# Reshaping an antibody against a halobacterial DeoR-type domain

Our starting design is an antibody Fv, with its loops laid across the strands and neighbouring loops of the target, an HTH deoR-type domain-containing protein from Halobacteria. Everything we will see, structures and outcomes alike, is computed rather than measured.

Here is the target, possibly one domain of the protein: MGDGTRSGPFEKQHPDEALVRFIETEEVVTTREVADRFDYHLQTARRRLNALHDEGVIERKDVGKRFVWWISDESSTRG

And here is the starting Fv: VH: QVQLVQSGAEVRKPGASVKVSCKASGDTSKAATYSWVRQAPGQGLEWMGSILPVLDVAAYAQKFQGRVTITADESTSTAYMELSSLRSEDTAIYYCARRVLVRGNRSSWGKGTLVTVSS VL: DIQMTQSPSTLSASIGDRVTITCRASEGISNELAWYQQKPGKAPKLLIYKASSLQSGAPSRFSGSGSGTDFTLTISSLQPDDFATYYCQQSYKAPSTFGGGTKLEIK

Backbone model:
Amino acid sequence: MGDGTRSGPFEKQHPDEALVRFIETEEVVTTREVADRFDYHLQTARRRLNALHDEGVIERKDVGKRFVWWISDESSTRG
Amino acid sequence: QVQLVQSGAEVRKPGASVKVSCKASGDTSKAATYSWVRQAPGQGLEWMGSILPVLDVAAYAQKFQGRVTITADESTSTAYMELSSLRSEDTAIYYCARRVLVRGNRSSWGKGTLVTVSS
Amino acid sequence: DIQMTQSPSTLSASIGDRVTITCRASEGISNELAWYQQKPGKAPKLLIYKASSLQSGAPSRFSGSGSGTDFTLTISSLQPDDFATYYCQQSYKAPSTFGGGTKLEIK
């Protein structure tokens, strides 16, 4: 669990690693779930998730009212 | 690998409702979406809506908004689609499809449920 | 909604032909496009996901390409089992949408 601020030491120490691990463990998350887990403002959560998506680390999908996010496939085999 | 078993064929009169079920077995991933796709006789595939049960997130095609409700019961691995205010043009085969979002692509389709709406 | 325009609607071809089917999205969908094969009386079967990834168990003669708005399904050498109707589907943005279908017929 992060600290009680939106930019606490947890974020500074491992800004993307902890977020990626959370998404991997949950399999699929909403932006609000990320914000709640790390005590981010919703806009901050969006910004961080979009950055990971732009880097190809995570996928996103518009499910009508919100985005959901999950870890990109890293396998070299696709069937 | 994943089997989807849909409920049996239905016959309904115009104005009635129908509820079709889709039970999954063989995959425990909670990151699975269930989609409902219908196909009228001689026509193409038409997406009706989907649900991601683990997050209770559903989306619907605008054409069906207000007439379709998609739900799921995680404890029984079963998705449901209910279509109300039926018309003759709702006569179609209704397919359930399940897709797991993570760790590769796992996709399955049910065999379809014929819904016939006749006066 | 994102409209998917699939062409041709009907295609006649001979065994051994190279076949190309196209799908165009009305706005960018990145690589979130799937291709399905459907035979009469059967459920659709996924062939290609994420524009170019071959589904496990699909024959290697099927390939997909494209990103953004323009996508192509290619059958490198047509076999008897390939006569069917093919659909594209975008899942980039709800509501998800299908193309109108391409019926592939024996010449």

Numbering is sequential along each chain. Antibody residues are marked heavy or light, and unmarked residues are the target's.

Heavy S29, K30 and A31 hydrogen-bond to E27, and heavy R103 forms a salt bridge with it. In CDR-H2, heavy L52, L55 and V57 cover a largely nonpolar surface that includes V28, V63 and V68, while CDR-H3 rests on W70. Light K50 pairs with E59, and CDR-L3 meets D62 and V63.

Each candidate is built on the best design so far, the incumbent, and compared with it.

## 1. Heavy T33Y/L52F

The binder bearing heavy T33Y/L52F is predicted to stick to the target better than the incumbent. In CDR-H1, heavy T33 had no steady contact, whereas tyrosine reaches K61 and V63. In CDR-H2, phenylalanine keeps leucine's contacts with V28 and V68 and adds V63. Heavy K30 also trades its hydrogen bond to E27 for a salt bridge with E26.

The rings plausibly cover more nonpolar surface, though we cannot divide the credit. Both are carried forward.

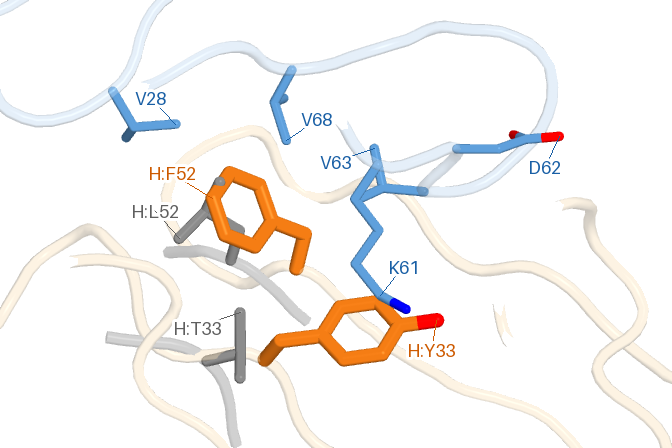
Heavy T33Y/L52F near V28, K61, V63 and V68, with old side chains gray, new ones orange and target residues blue. Only one of the repeated predictions is pictured each time, with dashes for its possible hydrogen bonds; the discussion ignores those that don't recur across predictions.

## 2. Heavy F52K

Let's talk about heavy F52K. It is predicted to hurt binding severely. The phenylalanine lay against V28, V63 and V68; with lysine, no reliable pose emerges, so we have no new contacts to read. Presumably those valines offer nothing to repay a charge for leaving water. Phenylalanine stays.

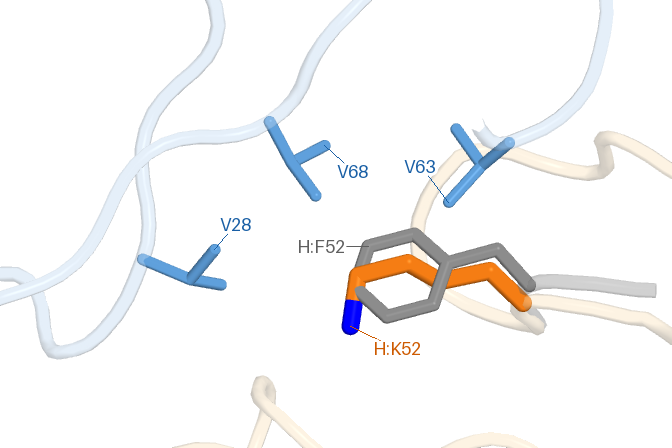
Heavy F52K with target V28, V63 and V68.

## 3. Heavy V57I

The likely effect of heavy V57I is that binding gets neither stronger nor weaker. Both side chains sit in CDR-H2 against V63, G64 and R66. The extra methyl group apparently reaches nothing new, and we keep valine.

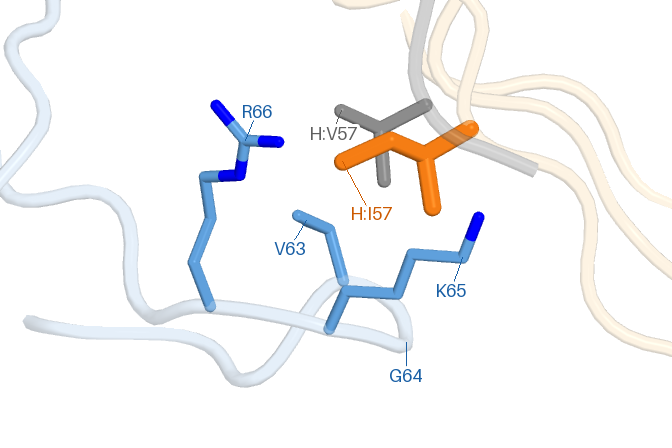
Heavy V57I beside the target stretch from V63 to R66.

## 4. Heavy V102I

Introducing heavy V102I keeps the predicted affinity about where it was. Isoleucine touches E27 and W70 from CDR-H3, just as valine did, while heavy K30 shifts some packing from V28 to E26. Either aliphatic group seems to suit the tryptophan's ring. The incumbent stands.

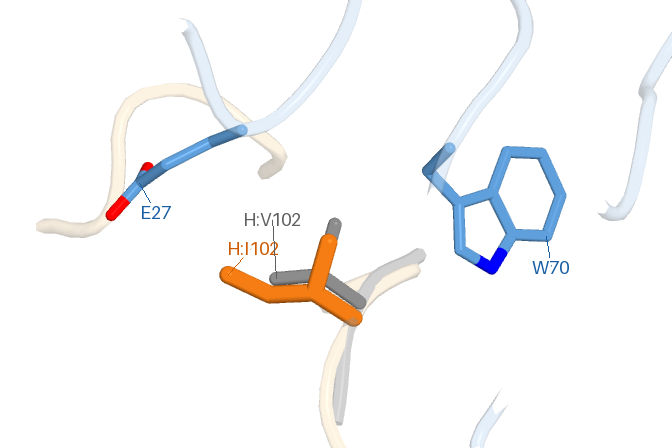
Heavy V102I with target E27 and W70.

## 5. Heavy F52M and light Y92V

Introduced together, heavy F52M and light Y92V give an improved predicted affinity. Methionine holds on to V28 and V68 but lets go of V63. In CDR-L3, light Y92 hydrogen-bonded to R60, and valine has no steady partner.

So both positions lose contact, and the contacts do not explain the gain. A flexible methionine might settle more easily among the valines, but we cannot single out either substitution. The pair is carried forward.

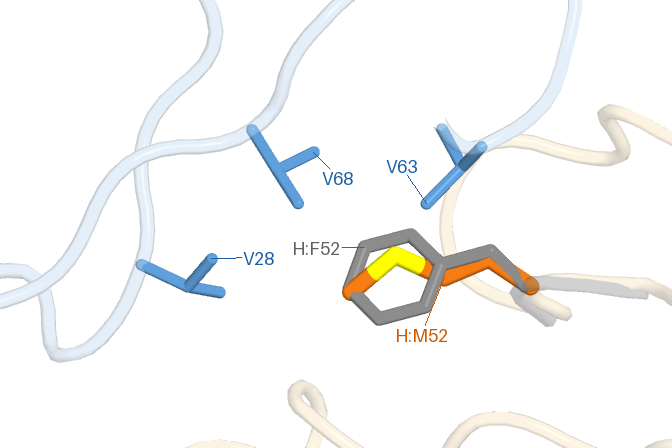
Heavy F52M with target V28, V63 and V68.

## 6. Light A94W

The binder bearing light A94W is expected to hold the target more tightly than the incumbent. By this stage, the alanine in CDR-L3 has no consistent contact. Tryptophan packs against K61 and V63, and its backbone hydrogen-bonds to that of D62. Elsewhere, heavy A31 regains E27 and heavy L55 regains V28, while heavy K30 loses its bonds to E26 and heavy Y33 leaves V63.

The broad indole probably suits both the valine and the lysine's hydrocarbon stem, steadying the loop against the target's strand. This is our new incumbent.

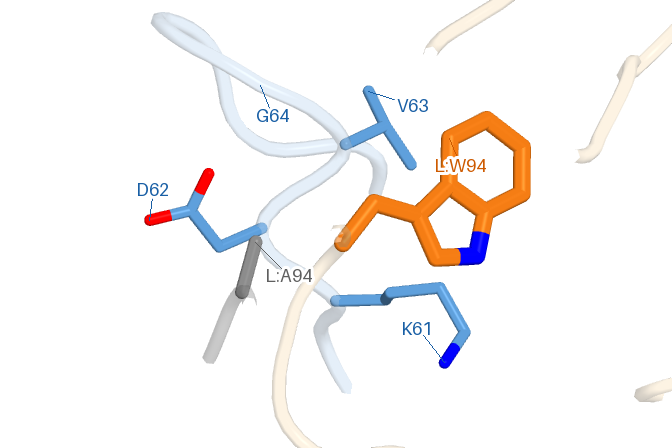
Light A94W beside target K61, D62, V63 and G64.

## 7. Heavy M52F

Now consider heavy M52F, which restores the ring. It makes no appreciable difference to predicted binding. Methionine touches V28 and V68; phenylalanine touches V63 and V68. With light W94 present, this patch appears to accept either hydrophobic shape. Methionine stays.

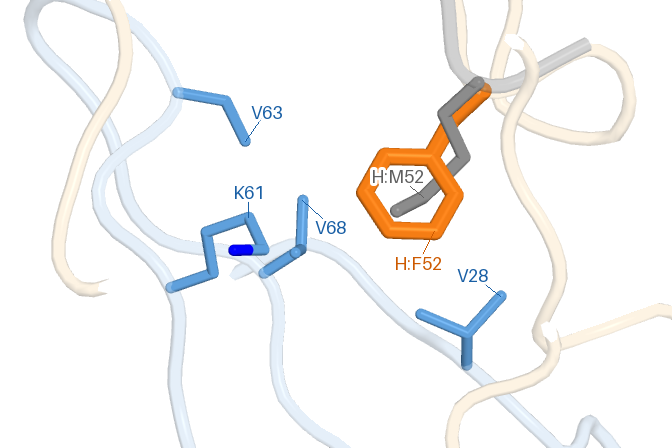
Heavy M52F with target V28, K61, V63 and V68.

## 8. Light S91H

The likely effect of light S91H is to leave binding much as it is. This CDR-L3 position hydrogen-bonds to K61 through its backbone, before and after. Histidine adds no contact of its own, which may be why the swap matters so little. We keep serine.

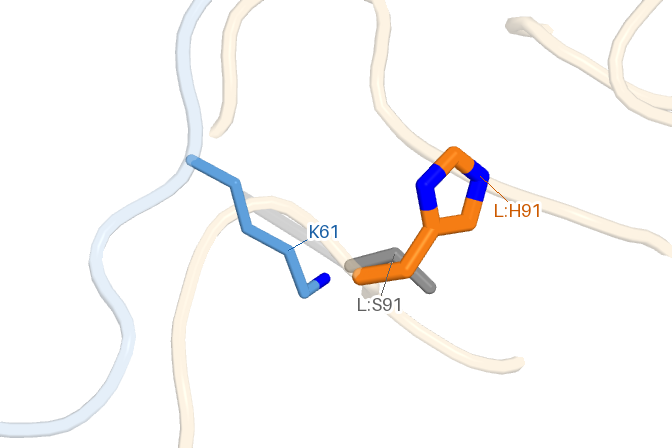
Light S91H with target K61.

## 9. Light S96E

Introducing light S96E maintains the computed affinity. The serine in CDR-L3 had no lasting partner, and glutamate forms a salt bridge with K61. But heavy R99 now also lies near K61, positive beside positive. That repulsion, or the cost of stripping water from the charges, may offset the bridge. The substitution is not kept.

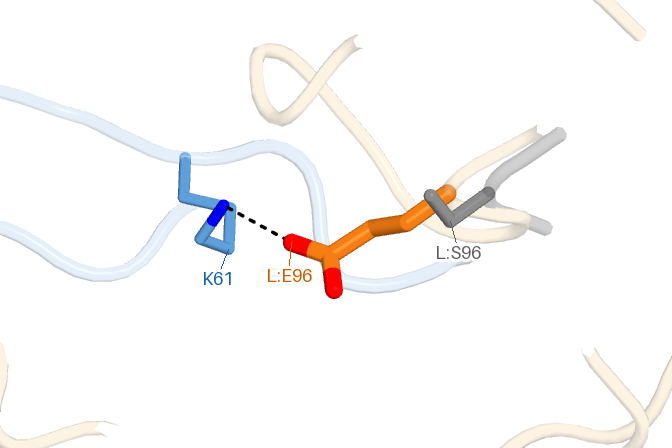
Light S96E with target K61.

## 10. Light V92Y

Put back into the binder, the tyrosine of light V92Y leaves predicted affinity conserved. In the incumbent, light V92 now shares a backbone hydrogen bond with D62; tyrosine only grazes K61 and D62.

Notice that we have undone each half of candidate 5 separately, with no clear loss. With light W94 in place, neither looks essential on its own. Valine stays.

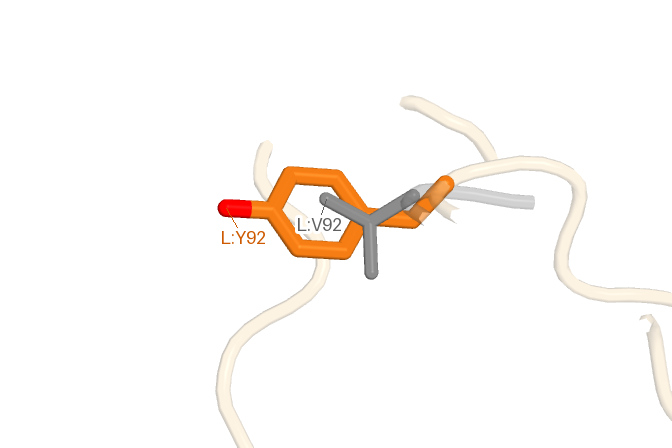
Light V92Y, with no target residue near enough to draw.

## 11. Light S53N/S96E

The binder bearing light S53N/S96E is predicted to stick about as well as the incumbent. Light position 53, in CDR-L2, stays out of steady contact as serine or asparagine. Light E96 again bridges to K61, while heavy R103 loses its bridge to E27. We may simply be trading one ion pair for another. Neither substitution goes forward.

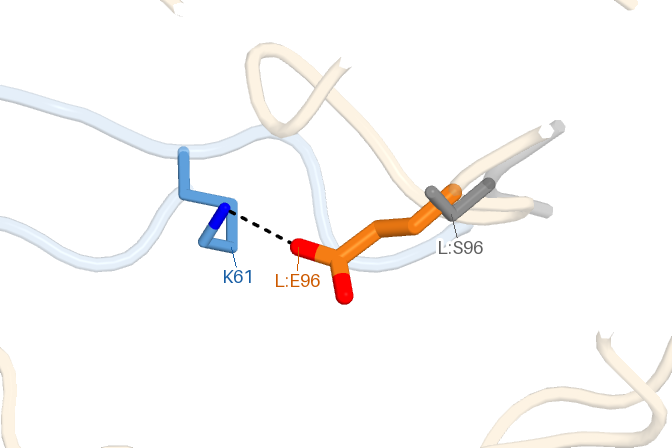
Light S96E, from the light S53N/S96E pair, with target K61.

## 12. Light S53D

Let's talk about light S53D. It doesn't noticeably change modelled binding. Neither serine nor aspartate engages the target consistently, so the new charge probably just faces solvent. The incumbent stands.

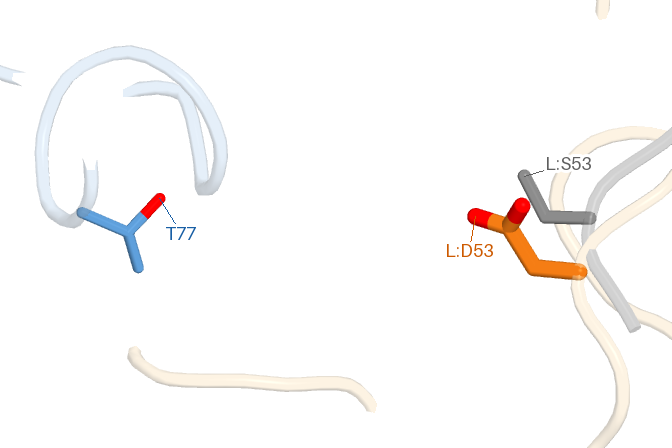
Light S53D with target T77.

## 13. Light N31I/S53G

The likely effect of light N31I/S53G is binding of about the same strength. One substitution puts a hydrophobic group in CDR-L1, and the other removes a side chain from CDR-L2. Neither position has a stable contact before or after, so the isoleucine seems to find nothing to cover. We keep neither.

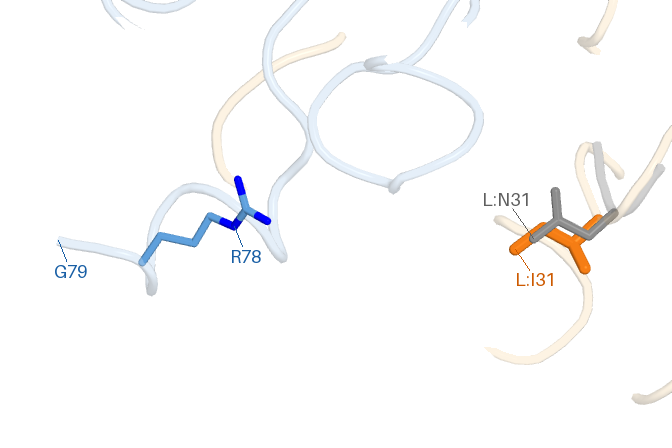
Light N31I, from the light N31I/S53G pair, with target R78 and G79.

## 14. Light S52G

Introducing light S52G leaves the expected affinity essentially unchanged. This CDR-L2 serine has no firm contact to lose, and glycine gains none. Any added flexibility appears not to matter here. Serine stays.

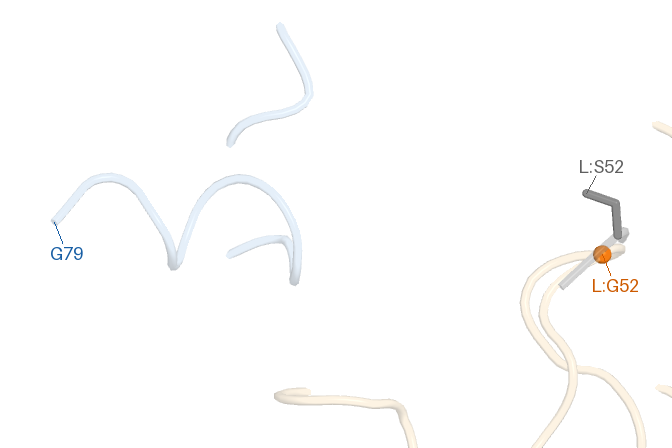
Light S52G with target G79.

## 15. Heavy V102L

Introduced into the binder, heavy V102L gives a similar predicted affinity. In this incumbent, valine touches only W70. Leucine reaches E27 too, but neighbouring heavy R103 loses its salt bridge to that glutamate, and the changes may cancel. Like isoleucine, leucine offers no clear advantage, so valine remains.

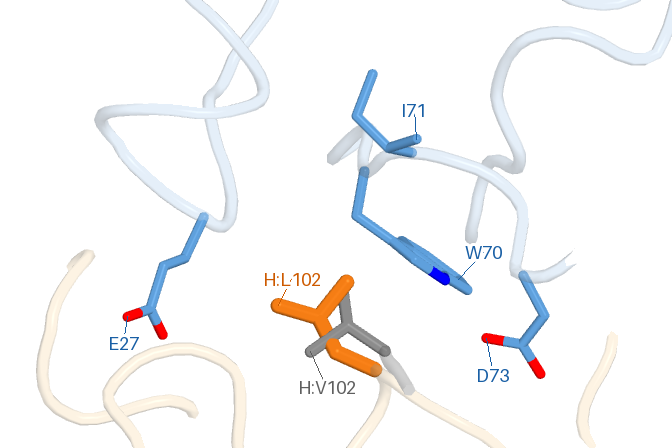
Heavy V102L with target E27, W70, I71 and D73.

## 16. Heavy V57W

The binder bearing heavy V57W is predicted to stick better than the incumbent. Tryptophan retains valine's packing on V63 and R66 and adds a hydrogen bond to the backbone of V63. Elsewhere, heavy S29 gains a hydrogen bond to E27, heavy K30 stops packing on E27, heavy L55 leaves V28 and V68, and heavy R99 comes near the like charge of K61.

Why might tryptophan help where isoleucine did not? It offers a broad face to the arginine and a ring NH that can donate a hydrogen bond, and isoleucine has neither. We carry it forward.

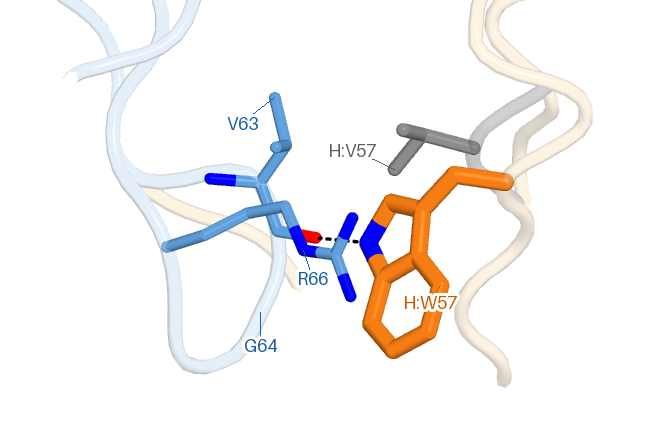
Heavy V57W with target V63, G64 and R66.

## What this target asks of a binder

Our best design is candidate 16, carrying heavy T33Y/L52M/V57W and light Y92V/A94W. It is predicted to bind far better than the start, with a confidently modelled interface.

Here is its sequence: VH: QVQLVQSGAEVRKPGASVKVSCKASGDTSKAAYYSWVRQAPGQGLEWMGSIMPVLDWAAYAQKFQGRVTITADESTSTAYMELSSLRSEDTAIYYCARRVLVRGNRSSWGKGTLVTVSS VL: DIQMTQSPSTLSASIGDRVTITCRASEGISNELAWYQQKPGKAPKLLIYKASSLQSGAPSRFSGSGSGTDFTLTISSLQPDDFATYYCQQSVKWPSTFGGGTKLEIK

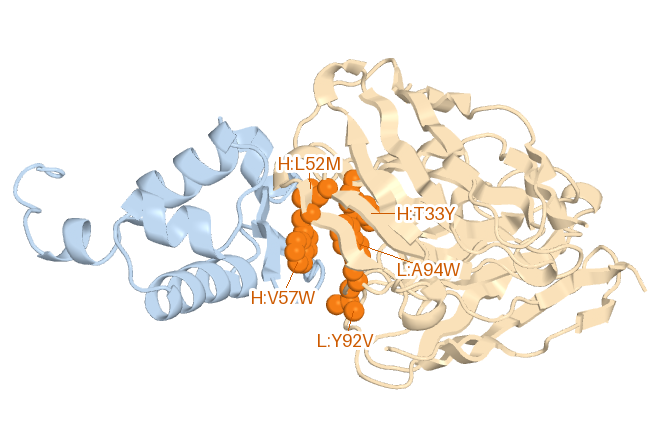
The whole final complex, with the target pale blue, the binder pale orange and side chains that differ from the start as orange spheres.

The predictions favor large aromatic side chains around K61, V63 and R66. Tryptophans at light 94 and heavy 57 each improve predicted binding as single substitutions. Heavy Y33 also packs on K61, though it arrived as half of a pair.

At heavy 52, facing V68 and the nearby valines, they favor a hydrophobic residue such as methionine or phenylalanine. At heavy 102, against W70, valine, isoleucine and leucine serve about equally. Around this packing, the modelled interface rests on hydrogen bonds from CDR-H1 to E27, backbone bonds from CDR-H3 to W70 and D73 and from CDR-L3 to K61 and D62, and salt bridges from heavy R103 to E27 and light K50 to E59.

The predictions argue most strongly against lysine at heavy 52, and by inference against charge in that valine patch. They offer little reward for a new salt bridge to K61, or for changes at light 31, 52 and 53, which lack steady contact. What they favor is covering the target's nonpolar surface while keeping hydrogen bonds to its backbone.